A tyrosine on one of the target's helices, offering both a ring to pack against and a hydroxyl for hydrogen bonding, lay among the methionines and arginines of the binding site. The target was a putative transcriptional regulator from Enterobacterales, or possibly one domain of it, and the binder was a nanobody.

Target sequence: MKRDSFTNGVIDQTLHWIDENIHERVTLDDLARKTGYSKWHFQRLFYARMSITAASYIRNAKLMRSVIDLKFSDRNIISIAEKYGFSSQQSYTRTFKHVMKCTPSLCRTRCDSSLTDMAPGDVCKACRQMFSHDE

Starting nanobody: EVQLVESGGGVVQPGGSLRLSCVASRIIFMLLLTAWYRQTPGNQRDWLATITLDGKTNYADSVKGRFTVSRDNAKNTVYLQMNSLRPEDTALYYCRDQFFGYWGQGTLVTVSS

This is the structural model for those sequences.
């Protein structure tokens, strides 16, 4: 998917930079330094635009991208965890489960899909239930 | 490939209302963090509003009070309710997934007397 060039806005530039560096450790300090803002000012601007903290954004972005690796590659889960900068498979699985409400293994096996061929609606009910269920 | 599809644009008189919809074409691709933008010819896309999966929202000052973003998680759909429309709201409206940076093709809103 080709993305449009981002705007002159600092937050939009930050999102682009995070995307390009998603496989590395990216911290709030790194983002603040990149933008020239203090950590507190950057976080305030980020939250005002994004409605989540920069740390939560980065964590969730890594998890969402790892779903593509789970669905469309044969990489073992420890390799996927390493690719996205998790310290262990156990850490990745715990974080994935907390956010996605499903294990990486279950996501891989229960959600039959080619992203290019999926109809909207119901090919992966386990994943849909995971996102729509608060309990 | 994930596609975001906007719909609901059209021609409306000043003071009128429209509701735009944004849906992802792939079920695995949940709209976890969605933003609305708009663009007039020759200008950059302007951010309007953001909504999270759990319904937290933020708005640009230019639309606060007139526009409302909402979502229906069962349908994986995000909406933009636009009230009290003005001629300066005429633009191509886009939804954007903030995690992957995917854009839709846009839906045109024309506010004219």

All structures and effects described here came from computation, with no experimental measurement. Residues were numbered sequentially along each chain, not by an antibody scheme. Each step mutated the best design so far, the current lead, and was judged against it.

The first step, phenylalanine 99 to tryptophan in CDR3, gave a poorer predicted binder. The phenylalanine had rested against the target's Tyr57, Asn60 and Ala61, with its backbone hydrogen-bonded to Arg65. The mutant could not be placed reliably, so crowding by the larger ring was only a possible explanation.

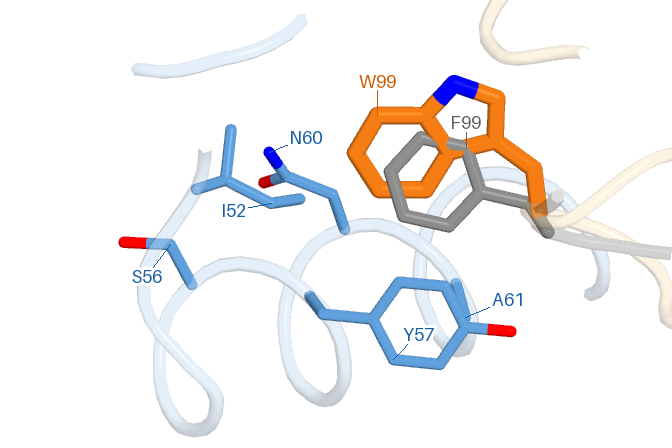
Phenylalanine 99 to tryptophan, with the old side chain in gray, the new in orange and target residues, including Tyr57, Asn60 and Ala61, in blue. Only one of the repeated predictions is pictured each time, with dashes for its possible hydrogen bonds; some don't hold up in repeat predictions, and the text doesn't count them.

Leucine 33 to glutamate, in CDR1, was predicted to destabilize the complex. Leucine had covered the target's Met50, Ile52 and Tyr57. No dependable structure emerged for the mutant, but a carboxylate would probably have lost water on this largely nonpolar patch with little in return.

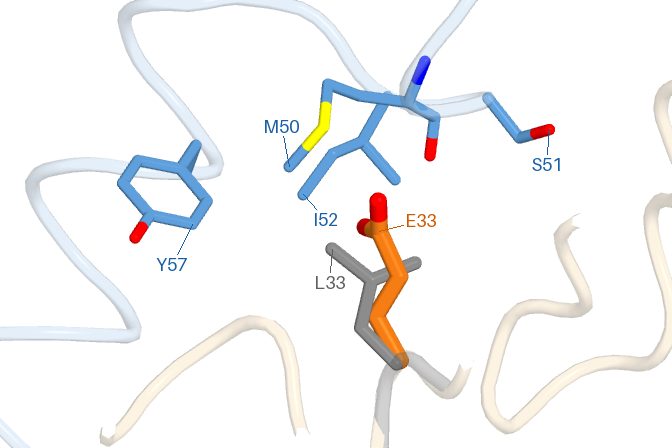
Leucine 33 to glutamate, overlaid on the earlier pose beside target Met50, Ile52 and Tyr57.

Pairing leucine 33 to isoleucine with asparagine 58 to aspartate, in CDR2, made the nanobody less likely to bind, by the model. Asn58 had hydrogen-bonded to the target's Ser51 and the backbone of Tyr47 and Ala48. Aspartate lacks the amide's hydrogen-bond donor, and isoleucine branches closer to the backbone than leucine. Either could have mattered, and the mutant's placement was uncertain.

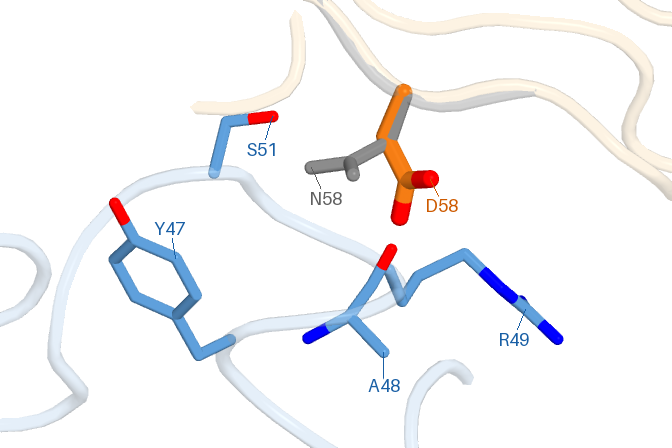
Asparagine 58 to aspartate, overlaid on the earlier pose beside target Tyr47, Ala48 and Ser51.

Glutamine 98 to threonine, in CDR3, produced a poorer predicted binder. Glutamine had lain against the target's Met50 and made a backbone hydrogen bond to Tyr57. The shorter, branched threonine perhaps could not reach as far, although no trustworthy pose confirmed this.

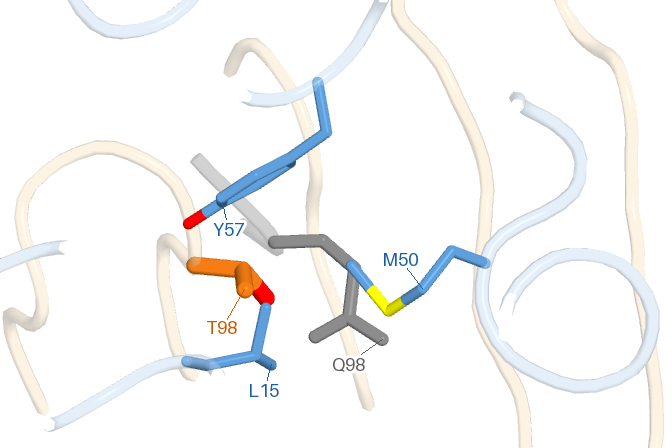
Glutamine 98 to threonine, near target Leu15, Met50 and Tyr57.

Phenylalanine 100 to leucine, also in CDR3, was predicted to stabilize the complex greatly. Leucine kept the contacts with the target's Met64 and Arg65 but gave up Ile68. The nanobody shifted, its Arg96 forming a salt bridge with target Asp19 while its Ile27 left target Arg128. The smaller side chain may have let the whole interface settle more favorably. This design became the current lead.

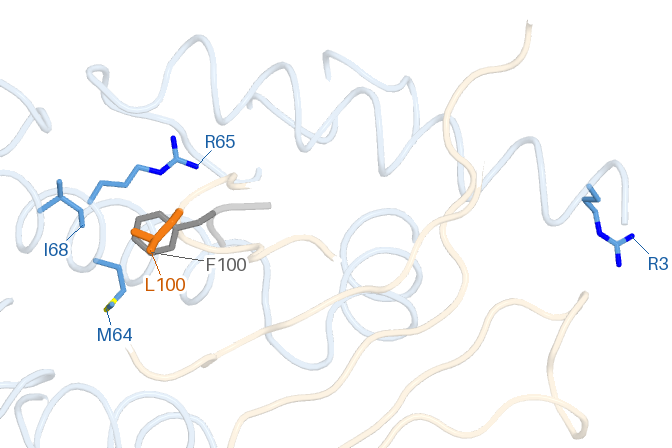
Phenylalanine 100 to leucine, near target Met64, Arg65 and Ile68.

Leucine 32 to phenylalanine in CDR1, together with asparagine 58 to arginine, yielded a far poorer predicted binder. In the current lead, Leu32 touched target Met64 and Phe131, and Asn58 hydrogen-bonded to target Ser51. Both replacements added bulk, but without a credible structure or separate mutants neither could be blamed alone.

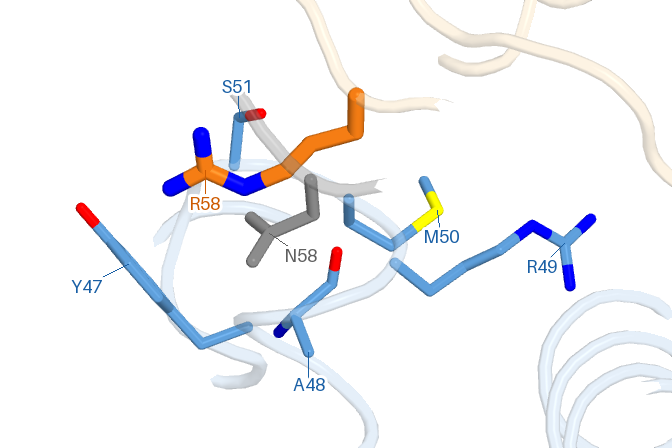
Asparagine 58 to arginine, near target Ala48, Arg49 and Ser51.

With phenylalanine 29 to tyrosine, in CDR1, the model made binding less likely. Phenylalanine had only grazed the target's Met64 and Val123, whereas tyrosine lay against Met64, Val67, Ile68 and Phe131. The added contact did not explain the result, though burying a hydroxyl among nonpolar groups may have been costly.

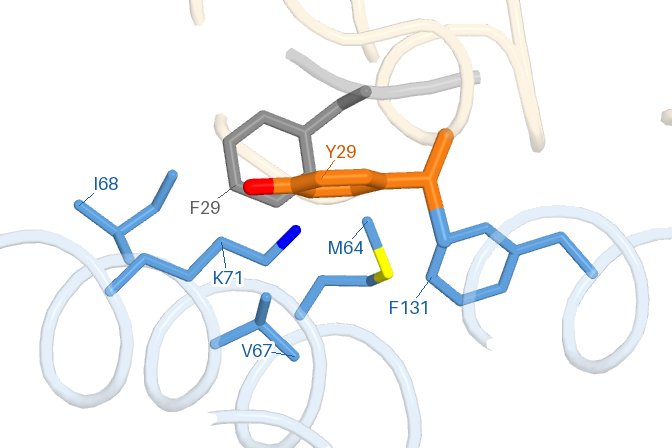
Phenylalanine 29 to tyrosine, with the old binder overlaid on the new pose beside target Met64, Val67, Ile68 and Phe131.

Threonine 52 to aspartate, in CDR2, left predicted binding about the same. Threonine had merely brushed the target's Ser51, and aspartate found no lasting partner, so its charge could presumably stay in water. The nanobody moved and its Leu33 lost target Tyr57. The mutation was not kept.

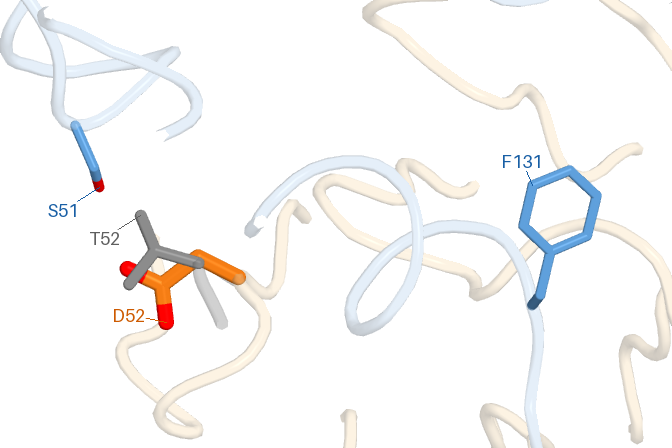
Threonine 52 to aspartate, near target Ser51 and Phe131.

Methionine 30 to glutamine in CDR1, combined with leucine 100 to phenylalanine, was predicted to destabilize the complex severely. Position 30 lost a faint contact with target Arg128, and the restored phenylalanine held target Met64 but not Arg65. As the pose changed, the framework's Tyr37 lost its hydrogen bond to target Arg49, and Trp47 parted from target Asn8. The result agreed with the earlier preference for leucine, although this step did not separate the two mutations.

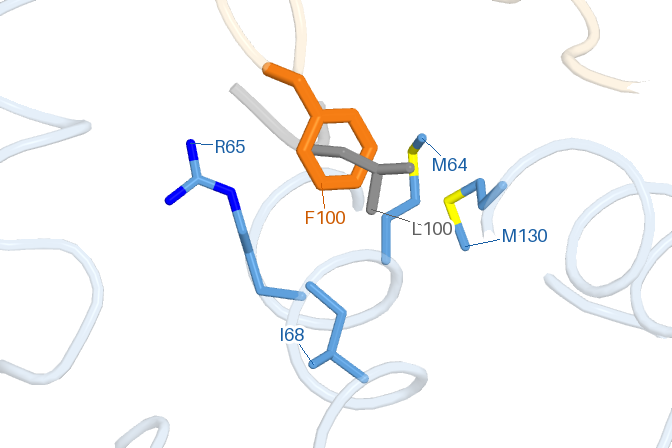
Leucine 100 to phenylalanine, near target Met64, Arg65 and Ile68.

Phenylalanine 29 to tryptophan gave a better predicted binder. Where phenylalanine had made only glancing contact, the indole nestled against the target's Met64, Val67, Met100 and Met118, and the binder's Leu53 also met target Cys127. Flexible methionines adapt well to a broad ring, and tryptophan may have suited this patch by adding surface without tyrosine's hydroxyl. The current lead now carried Trp29 and Leu100.

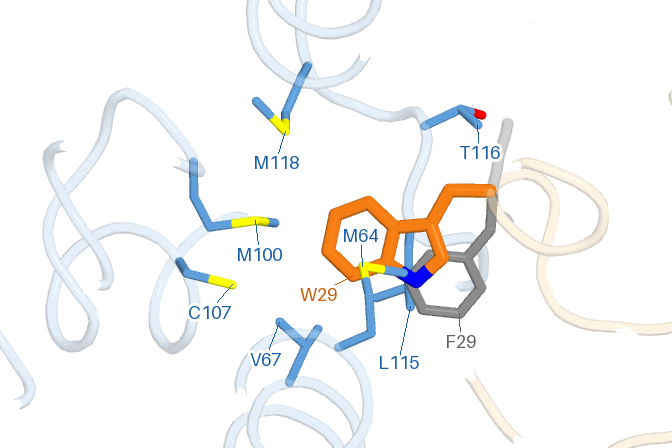
Phenylalanine 29 to tryptophan, near target Met64, Val67, Met100 and Met118.

Methionine 30 to glutamine, made alone, was about neutral for predicted binding. Methionine had no persistent contact in this lead, and glutamine only skimmed the target's Arg128 and Phe131. In a shifted pose, target Phe131 exchanged the binder's Leu33 and Thr52 for Trp29, so gains and losses may have cancelled. The current lead stayed as it was.

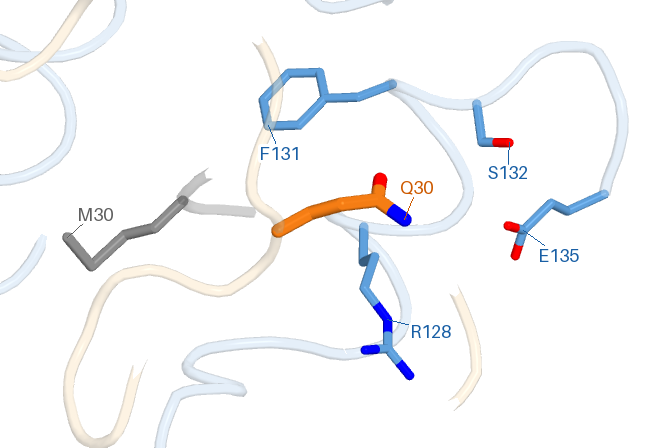
Methionine 30 to glutamine, with the old binder overlaid on the new pose beside target Arg128 and Phe131.

Asparagine 58 to lysine with leucine 100 to arginine left the nanobody far less likely to bind, by the model. Asn58 had hydrogen-bonded to target Ser51 and the backbone of Ala48 and Arg49, while Leu100 sat against target Met64 and Arg65. Lysine may have been too long for those bonds, and arginine may have been repelled by Arg65, but the pose was unresolved and the effects inseparable.

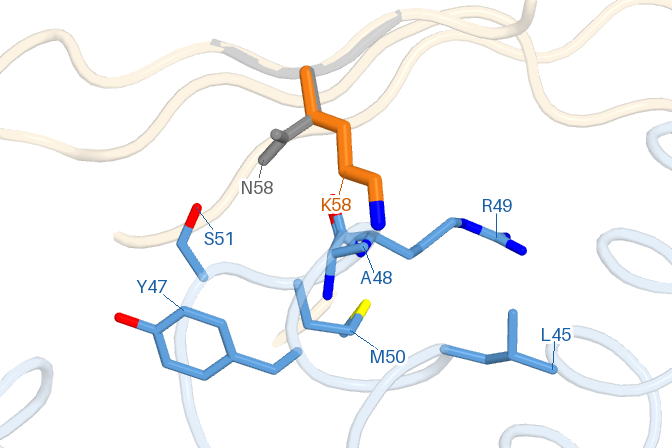
Asparagine 58 to lysine, overlaid on the earlier pose beside target Ala48, Arg49 and Ser51.

Phenylalanine 99 to asparagine made a far poorer predicted binder. The ring had spanned the target's Ile52, Tyr57, Asn60, Ala61, Met64 and Phe131. In an altered pose, asparagine kept only Asn60, Ala61 and Met64, and the backbone hydrogen bond to target Arg65 disappeared. Taken with the tryptophan result, this suggested a site fitted to a nonpolar group of phenylalanine's size.

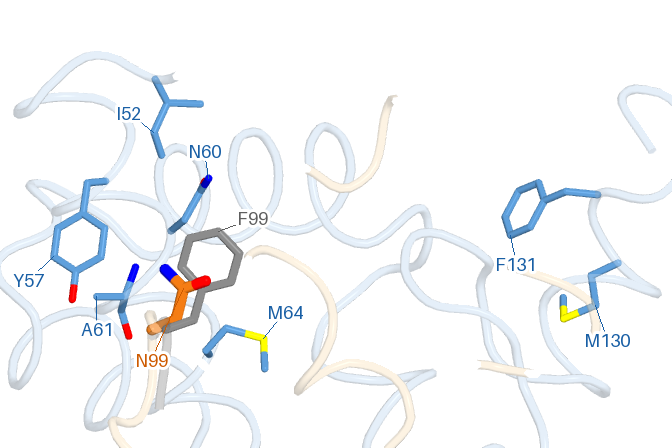
Phenylalanine 99 to asparagine, near target Ile52, Tyr57, Asn60, Ala61 and Met64.

Threonine 52 to isoleucine was predicted to destabilize the complex strongly. Threonine now touched the target's Phe131, which might have been expected to welcome a nonpolar neighbor, yet the mutant had no well-defined placement. Since aspartate had been tolerated in an earlier lead, nonpolar bulk was possibly the problem, but the contacts left the cause open.

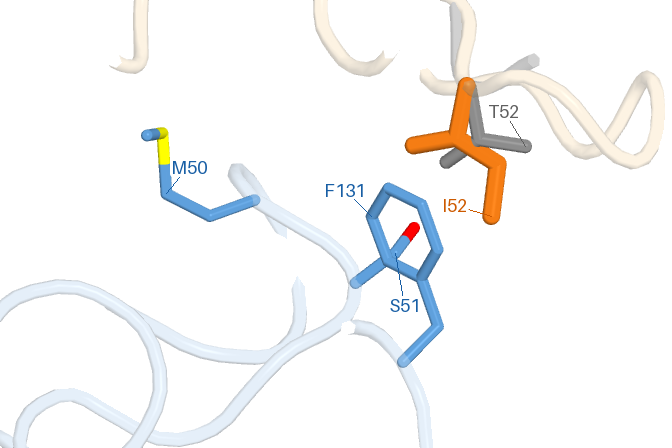
Threonine 52 to isoleucine, overlaid on the earlier pose beside target Met50, Ser51 and Phe131.

After leucine 100 to tryptophan, binding was far less likely, by the model. The indole reached the target's Ile68 as well as Met64 and Arg65, but the nanobody shifted, and among other changes its Trp29 lost target Met64. As with phenylalanine, a large ring here appeared to disturb the seating of the rest of the binder.

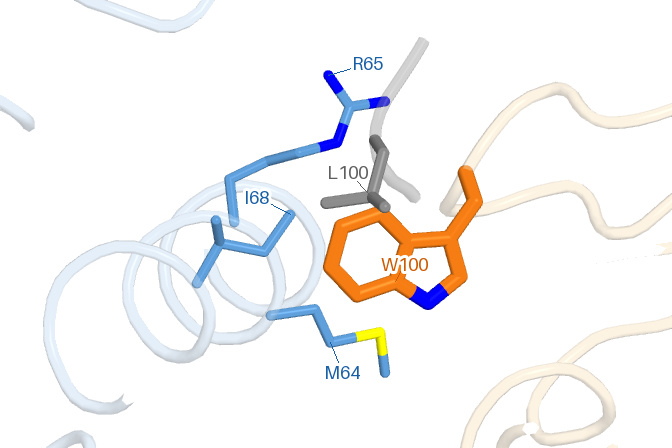
Leucine 100 to tryptophan, near target Met64, Arg65 and Ile68.

Methionine 30 to glutamine with glutamine 98 to tyrosine was predicted to stabilize the complex. Tyr98 kept its predecessor's contact with target Met50 and backbone bond to Tyr57. It added packing against target Leu15 and Tyr57, a hydrogen bond to Arg49 and a backbone bond to Arg65, while a shift in pose cost contacts with target Cys127 and Phe131. Gln30 had no stable partner and had been neutral alone in the same lead, so the gain probably came from the tyrosine. Both mutations were kept.

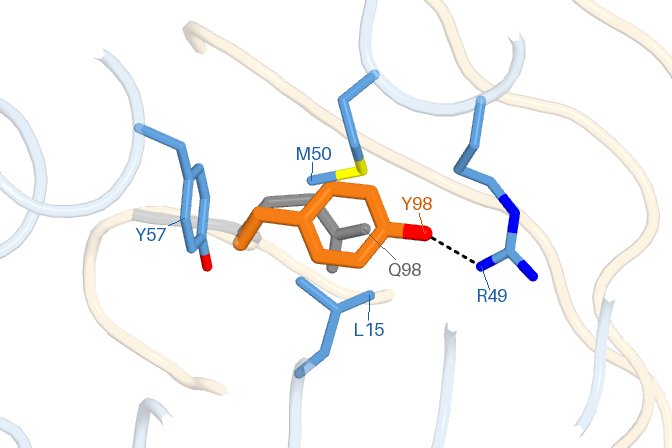
Glutamine 98 to tyrosine, near target Leu15, Arg49, Met50 and Tyr57.

This design, carrying Trp29, Gln30, Tyr98 and Leu100, was the best overall. It was a far better predicted binder than the starting nanobody, and its interface was modelled with confidence.

Final nanobody: EVQLVESGGGVVQPGGSLRLSCVASRIIWQLLLTAWYRQTPGNQRDWLATITLDGKTNYADSVKGRFTVSRDNAKNTVYLQMNSLRPEDTALYYCRDYFLGYWGQGTLVTVSS

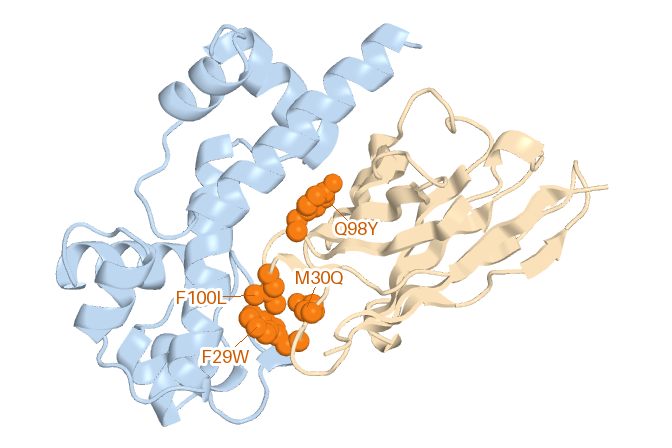
The final complex, with the target in pale blue, the binder in pale orange and the side chains that differ from the start as orange spheres.

Against this target, the predictions favored a CDR3 closely fitted to the helix bearing Tyr57, Met64 and Arg65. That meant tyrosine at binder position 98 for both packing and hydrogen bonding, phenylalanine at 99, and leucine in preference to an aromatic ring at 100. In CDR1 they favored tryptophan at 29 against target Met64 and Val67, with leucines retained at 32 and 33. Polar contacts surrounded this core, joining the binder's Asn58 to target Ser51 and nearby backbone, its Tyr37 to target Asp12 and Arg49, and its Arg96 to target Asp19. Position 30 accepted either methionine or glutamine.

The predictions disfavored tyrosine at binder position 29, glutamate at 33, isoleucine at 52, threonine at 98, and either a larger ring or a small polar group at 99. Every design that replaced Asn58 also fared worse, though each carried a second mutation. Extra contact alone was a poor guide, and the favored side chains appeared to be those whose size and polarity matched their own patch of the target.